# Nanobody mutations at the interface with an Acidianus DUF3211 protein

The target is a DUF3211 domain-containing protein from Acidianus.

Target sequence: MLIVDEIPIKLYGNEIKIFADPEFLLPNLLGGEMVKVDGKEFTAQIPMRGGGAMIAFGSIMVSSNSVTYFIDIAGYGKGKGGKIKLTLNSSIIRIEIDMKLPIEILNAGVIKGKVKDFKTKIEELLRQERIRRKL

Starting nanobody, numbered sequentially along the chain: QVQLVESGGGLVQAGGSLRLSCAASRSIFRTYDMGWYRQAPGKQRELVADISRVGVLLYADSVKGRFTIARDNAKNTAYLQMNSLKPEDTAVYYCNAERYHPPPITLWGQGTQVTVSS

Predicted structure:
């Protein structure tokens, strides 16, 4: 599935550091828990419909104004690769989600709902995070 | 028991260069953001440069183009290359390591003096 959305928001130039942190992004966008980080690699538990959790793992690539999370799901098959890309400028966060998951696990409606929730809370989350990170 | 130890400070003439090093006593660099802060007499400690564990760079406006932060995760060492030094760069420079989630942990070195004479 491919989901693209944009969030009009004022950014101050340091937010790429926040979004490049899986311990920030995965909980707040996907409901990720038990997030572990090792360099550019991560693992997390992502809640599923009907209970339980998927084990997600992957890596991060950062450019001058974007961050890409390459995500695989353990036990789902092989690394087909899903990705989440955030592109930042002074007035917009662009979110691109391209994931190939079975509908019974995670479908476009669920992901669109998670993005909508993220959009409603991200401005306050960033304000708090800039304070915590002294940005 | 992770310790951060700075080295490379000293006295230098204006326009000169210094390279600061910060060594960690344990392998932490893959999970921590590394940074340099400075504190001049009578002033608050301020961020100089930060490099995240994924390579995101941040610099104070006052040092952009003159200072370069780098990290070598294999050697558990962060560096601050300081070029075109000015008297206003005179301060104690502190190495910093941050992990924000969970649990959040902040580590500081003891500081190294940099003095820039005119």
């Amino acid at each position: 599935m491919l989901i693209v959305d944009e969030i009009p928001i004022k950014l101050y130039g340091n937010e790429i550091k926040i979004f490049a942190d899986p311990e920030f992004l995965l909980p707040n966008l996907l409901g990720g828990e038990m997030v572990k980080v090792d360099g550019k690699e991560f693992t997390a538990q992502i809640p599923m419909r009907g209970g339980g959790a998927m084990i997600a793992f992957g890596s991060i690539m950062v450019s001058s104004n974007s961050v890409t999370y390459f995500i695989d799901i353990a036990g789902y098959g092989k690394g087909k690769g899903g990705k989440i890309k955030l592109t930042l400028n002074s007035s917009i966060i662009r979110i691109e989600i391209d994931m190939k998951l079975p509908i019974e696990i995670l479908n476009a409606g669920v992901i669109k709902g998670k993005v909508k929730d993220f959009k409603t809370k991200i401005e306050e989350l960033l304000r708090q995070e800039r304070i915590r990170r002294k940005l | 028991q992770v310790q951060l130890v700075e080295s490379g400070g000293g006295l230098v003439q204006a326009g000169g260069s210094l390279r600061l090093s910060c060594a960690a006593s344990r392998s932490i660099f893959r999970t921590y953001d590394m940074g340099w802060y400075r504190q001049a007499p009578g002033k608050q400690r301020e961020l100089v440069a930060d490099i995240s564990r994924v390579g995101v760079l941040l610099y104070a406006d006052s040092v952009k183009g003159r200072f370069t932060i780098a990290r070598d995760n294999a050697k558990n060492t962060a560096y601050l290359q300081m070029n075109s030094l000015k008297p206003e760069d005179t301060a104690v420079y502190y190495c910093n390591a941050e992990r924000y989630h969970p649990p959040p942990i902040t580590l500081w070195g003891q500081g190294t003096q940099v003095t820039v004479s005119s």

All structures and binding outcomes here are computed, and none has been checked by experiment.

## The CDR3 and CDR2 loops

The first design carries P102R in CDR3, where the proline makes no stable contact with the target. It comes out ahead of the starting nanobody in the prediction and becomes the reference, the design on which new mutations are made and judged. Binder R102 forms a salt bridge with target E129, which probably outweighs the nearby positive charge of target R132.

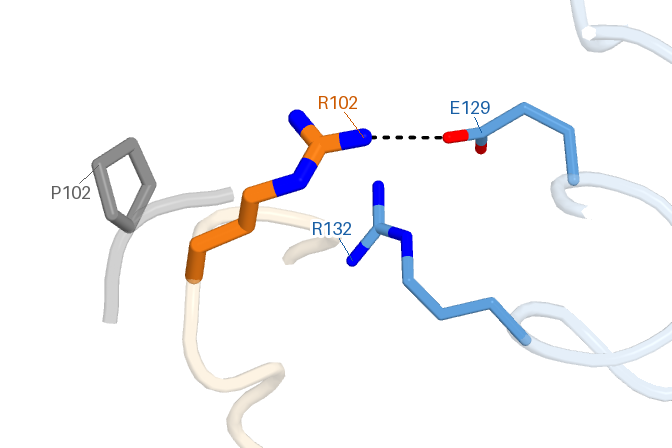
P102R is shown near target E129 and R132, with the old binder laid onto the new pose, the old side chain gray, the new one orange and target residues blue. Each close-up shows one of several predicted models, with close polar atoms joined by dashes; some don't hold up in repeat predictions, and the text doesn't count them.

V54N replaces a CDR2 valine that rests against target K40 and I60. Predicted binding is reduced, so valine stays. The asparagine hydrogen-bonds to the backbone of target A20 and keeps K40 but loses I60, while binder R102 switches from target E129 to E23. The polar bond may not repay the lost hydrophobic contact.

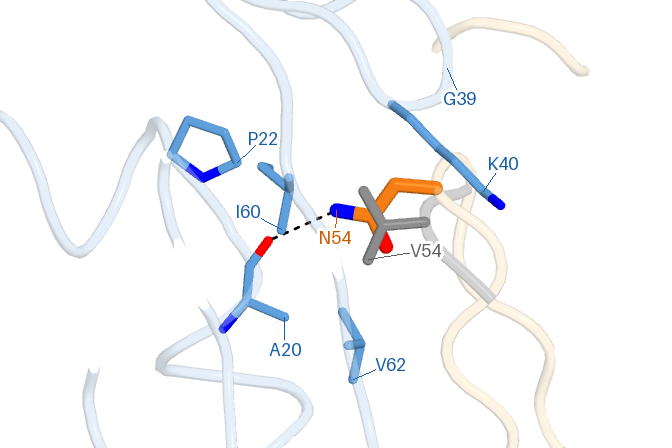
V54N is shown with target A20, K40 and I60.

I105T alters a CDR3 residue with no persistent target contact. The mutation is predicted to stabilize the complex, and P102R/I105T becomes the reference. The threonine has no persistent contact either. Elsewhere, binder V54 gains target A20, and binder H101 and R102 engage target E23, while some contacts with target K17 and R132 disappear. The benefit seems indirect, and its cause is unclear.

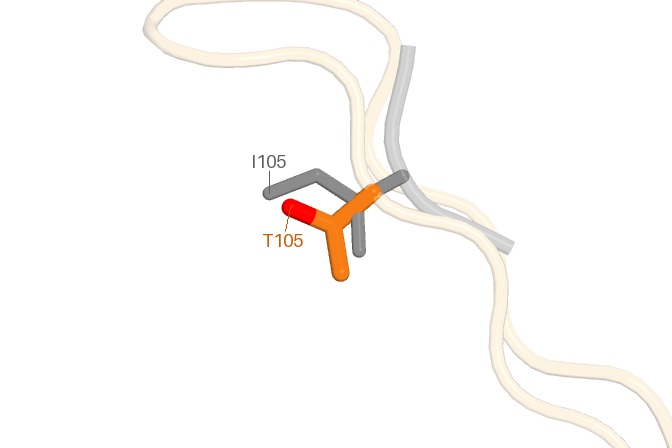
I105T is shown with no target residue near enough to draw.

## CDR2 against the target's helices and strands

V54I adds one carbon to the valine, which now touches target A20, K40 and I60. The design falls far behind in the prediction and is dropped. Isoleucine meets the same three residues, so its own contacts do not explain the result. It may shift the binder, since binder R53 loses its packing against target G39, as does binder Y100 against target K17.

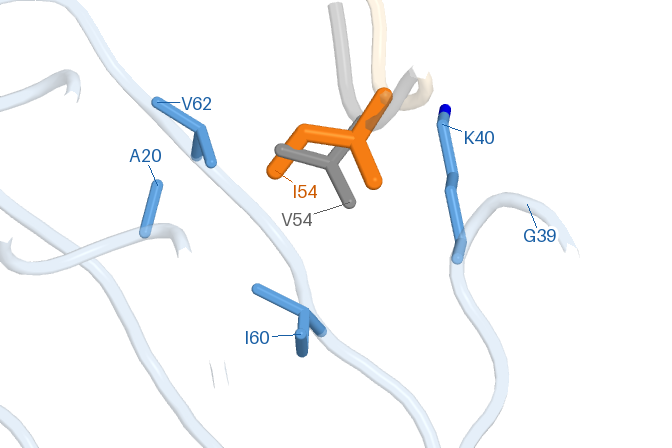
V54I is shown among target A20, K40, I60 and V62.

S52Y changes a serine that only grazes target K17. Predicted binding is greatly reduced, and serine is retained. The complex cannot be modelled reliably, so no new contacts can be assigned. One possibility is that an aromatic ring has no room beside target K17.

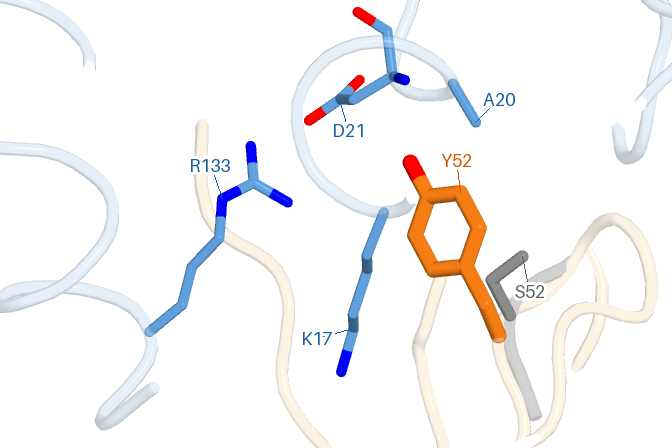
S52Y is shown with target K17, A20, D21 and R133.

V56W replaces a valine lying against target K17 and V62. It is predicted to destabilize the complex strongly and is not kept. The tryptophan contacts target I16, K17 and S63, while binder L58 loses target K17 and binder V54 trades target A20 for V62. The large ring probably displaces its neighbors.

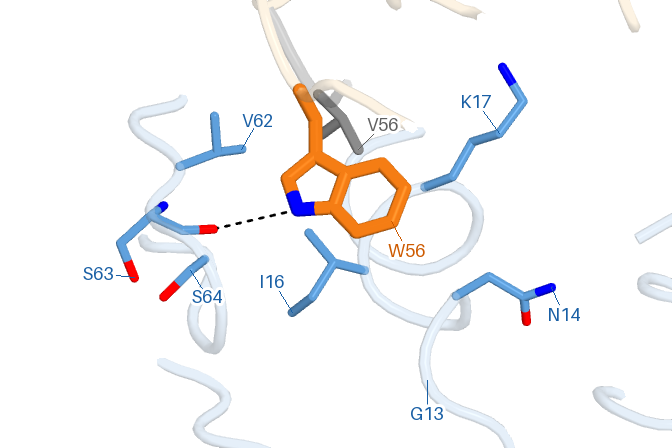
V56W is shown with target I16, K17, V62 and S63.

R53G removes a side chain that forms a salt bridge with target D21 and lies along V37 and G39. The reference stays far ahead in the prediction. Glycine only brushes target G39 and K40, and binder L58 and Y100 both lose packing against target K17. The arginine likely anchors the loop through both its charge and its long aliphatic stem.

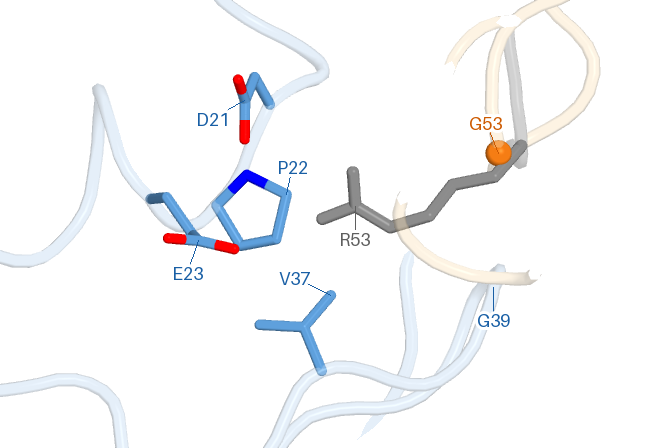
R53G is shown with target D21, E23, V37 and G39.

V54F puts an aromatic ring where valine meets target A20, K40 and I60. This design comes out behind in the prediction, leaving the reference in place. Phenylalanine keeps those partners and adds target D21, P22, V37 and G39, but binder R53 loses the last two. The ring may be taking surface that the arginine uses to better effect, so a broader footprint need not help.

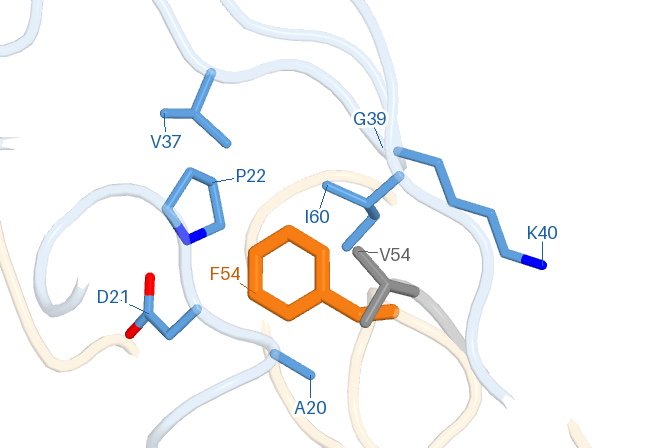
V54F is shown with target A20, D21, P22, V37, G39, K40 and I60.

## Binder positions 100, 102 and 53

Y100I replaces a CDR3 tyrosine that sits against target K17 and R133 and has a backbone hydrogen bond with R132. Predicted binding is sharply reduced, and tyrosine stays. Of these target contacts, isoleucine keeps only R133. A shorter, branched side chain probably cannot span two basic residues as a flat ring can.

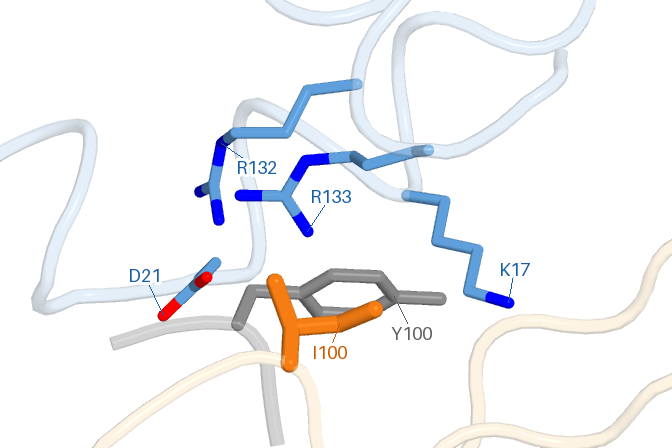
Y100I is shown with target K17, R132 and R133.

R102P returns the starting proline to a position where arginine now pairs with target E23. The reversion is predicted to destabilize the complex greatly, so arginine is kept. Proline again finds no lasting partner, although binder R53 gains a salt bridge with target E23. Together with the first design, this suggests that arginine's reach toward the target's glutamates matters with either isoleucine or threonine at binder position 105.

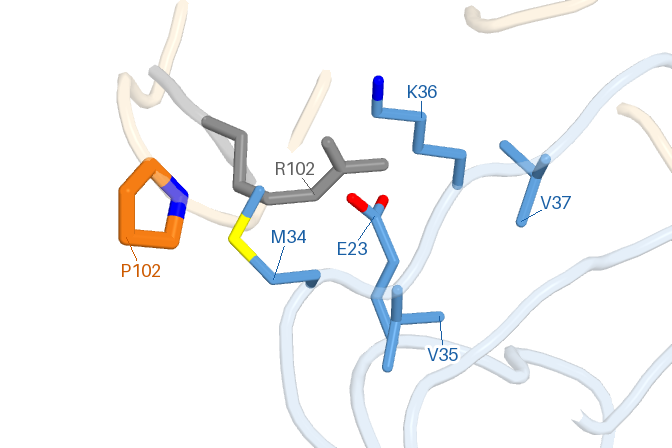
R102P is shown with target E23 and M34 through V37.

R53D reverses the charge of the CDR2 arginine that pairs with target D21 and touches V37 and G39. It comes out far behind in the prediction and is discarded. No reliable binding geometry emerges. Aspartate would plausibly be repelled by target D21 and E23, and like glycine it lacks arginine's length and positive charge.

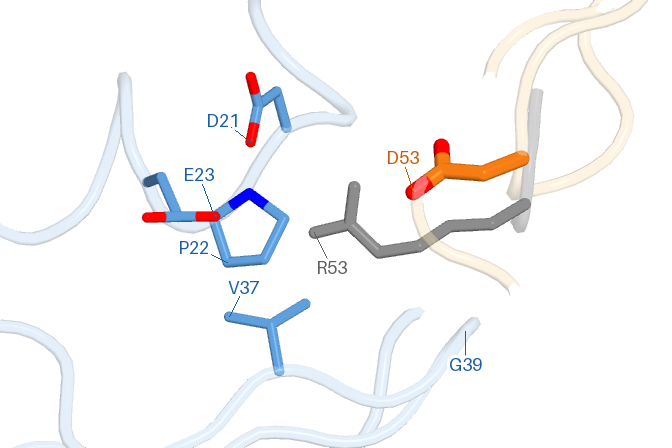
R53D is shown with target D21, E23, V37 and G39.

## CDR3 around target E23 and R132

H101Y changes a histidine that leans on target E23 and hydrogen-bonds to R132. Predicted binding is greatly improved, making H101Y/P102R/I105T the reference. Tyrosine preserves both contacts and adds packing against target F24 and a hydrogen bond to target E129. Its ring and hydroxyl appear to link two helical regions of the target.

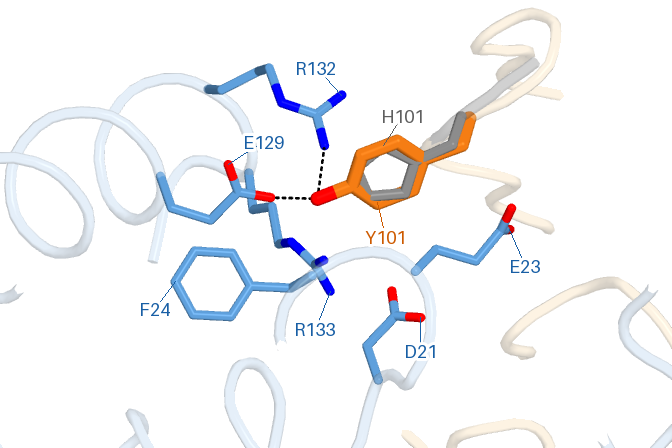
H101Y is shown with target E23, F24, E129 and R132.

Y101M exchanges that tyrosine, with its contacts to target E23, F24, E129 and R132, for methionine. The prediction places the design far behind, and the reference stands. Methionine retains only target E23. Losing both the aromatic packing and the hydrogen bonds is the likely cause.

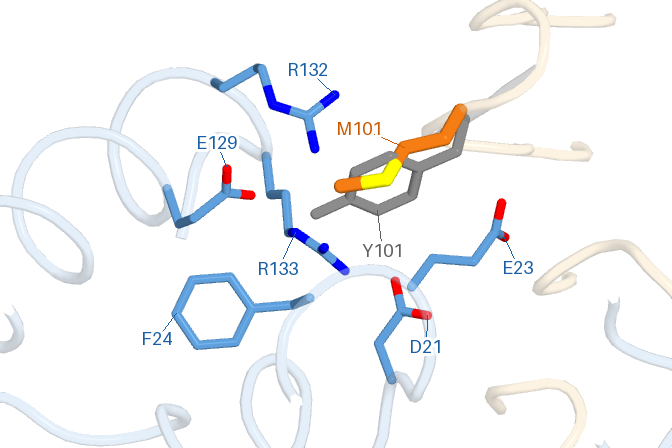
Y101M is shown beside target E23, F24, E129 and R132.

R102W replaces the arginine that forms a salt bridge with target E23. A large destabilization is predicted, and the mutation is set aside. Tryptophan makes only marginal contact with E23, which pairs with binder R53 instead. As with proline, the missing positive charge probably matters, and bulk appears to be no substitute.

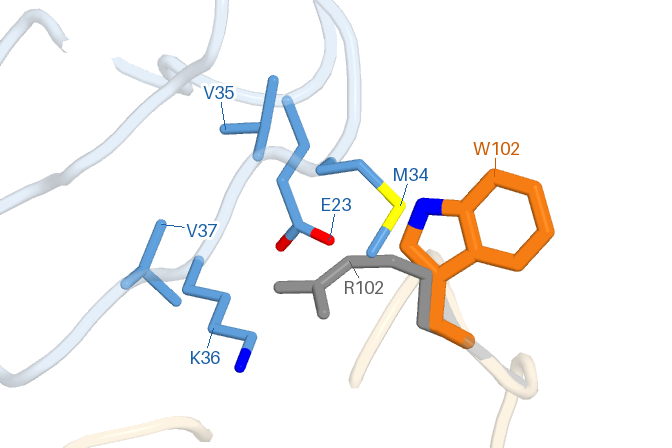
R102W is shown with target E23 and M34 through V37.

Y101L replaces the tyrosine that rests on target E23 and F24 and hydrogen-bonds to E129 and R132. Predicted binding is much reduced, so tyrosine remains. Leucine touches target E23, F24 and R132 but makes neither hydrogen bond. Binder Y100 also loses its backbone bond with target R132, and binder R99 replaces R102 as the salt-bridge partner of target E23. Taken with methionine, this suggests that nonpolar packing alone is insufficient here.

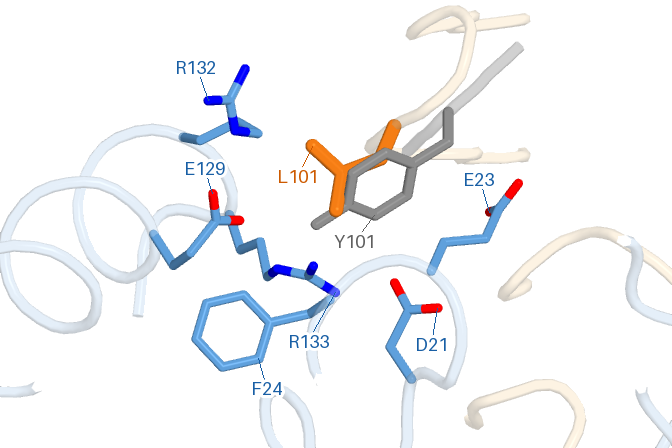
Y101L is shown among target E23, F24, E129 and R132.

## The whole interface

The best design overall is H101Y/P102R/I105T. It comes out far ahead of the starting nanobody in the prediction, and its interface is modelled with confidence.

Final sequence: QVQLVESGGGLVQAGGSLRLSCAASRSIFRTYDMGWYRQAPGKQRELVADISRVGVLLYADSVKGRFTIARDNAKNTAYLQMNSLKPEDTAVYYCNAERYYRPPTTLWGQGTQVTVSS

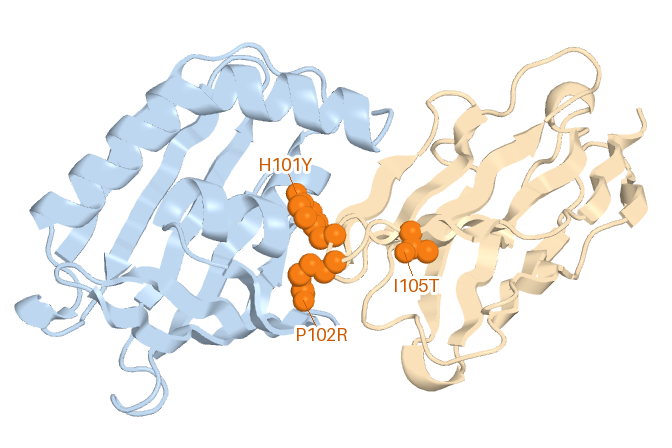
The final complex is shown with the target pale blue, the binder pale orange and the side chains changed by H101Y/P102R/I105T as orange spheres.

The predictions favor a binder that complements the target's charges. Arginines at binder positions 53 and 102 pair with target D21 and E23, respectively. Binder D33 and D50 pair with target K17, binder R30 pairs with target D38, and binder L58 rests on target N14 and K17, although these four binder positions are untested by mutation.

In CDR3, tyrosine is favored at position 100, against target K17 and R133, and at 101, where it combines packing against target E23 and F24 with hydrogen bonds to E129 and R132. Threonine is preferred to isoleucine at binder position 105, apparently indirectly. In CDR2, compact side chains fare best, with serine at 52 and nonpolar valine at 54 and 56.

On the binder, the predictions argue against enlarging those three CDR2 residues, placing asparagine at 54, removing the positive charge at 53 or 102, or exchanging either interface tyrosine in CDR3 for a nonaromatic hydrophobic residue.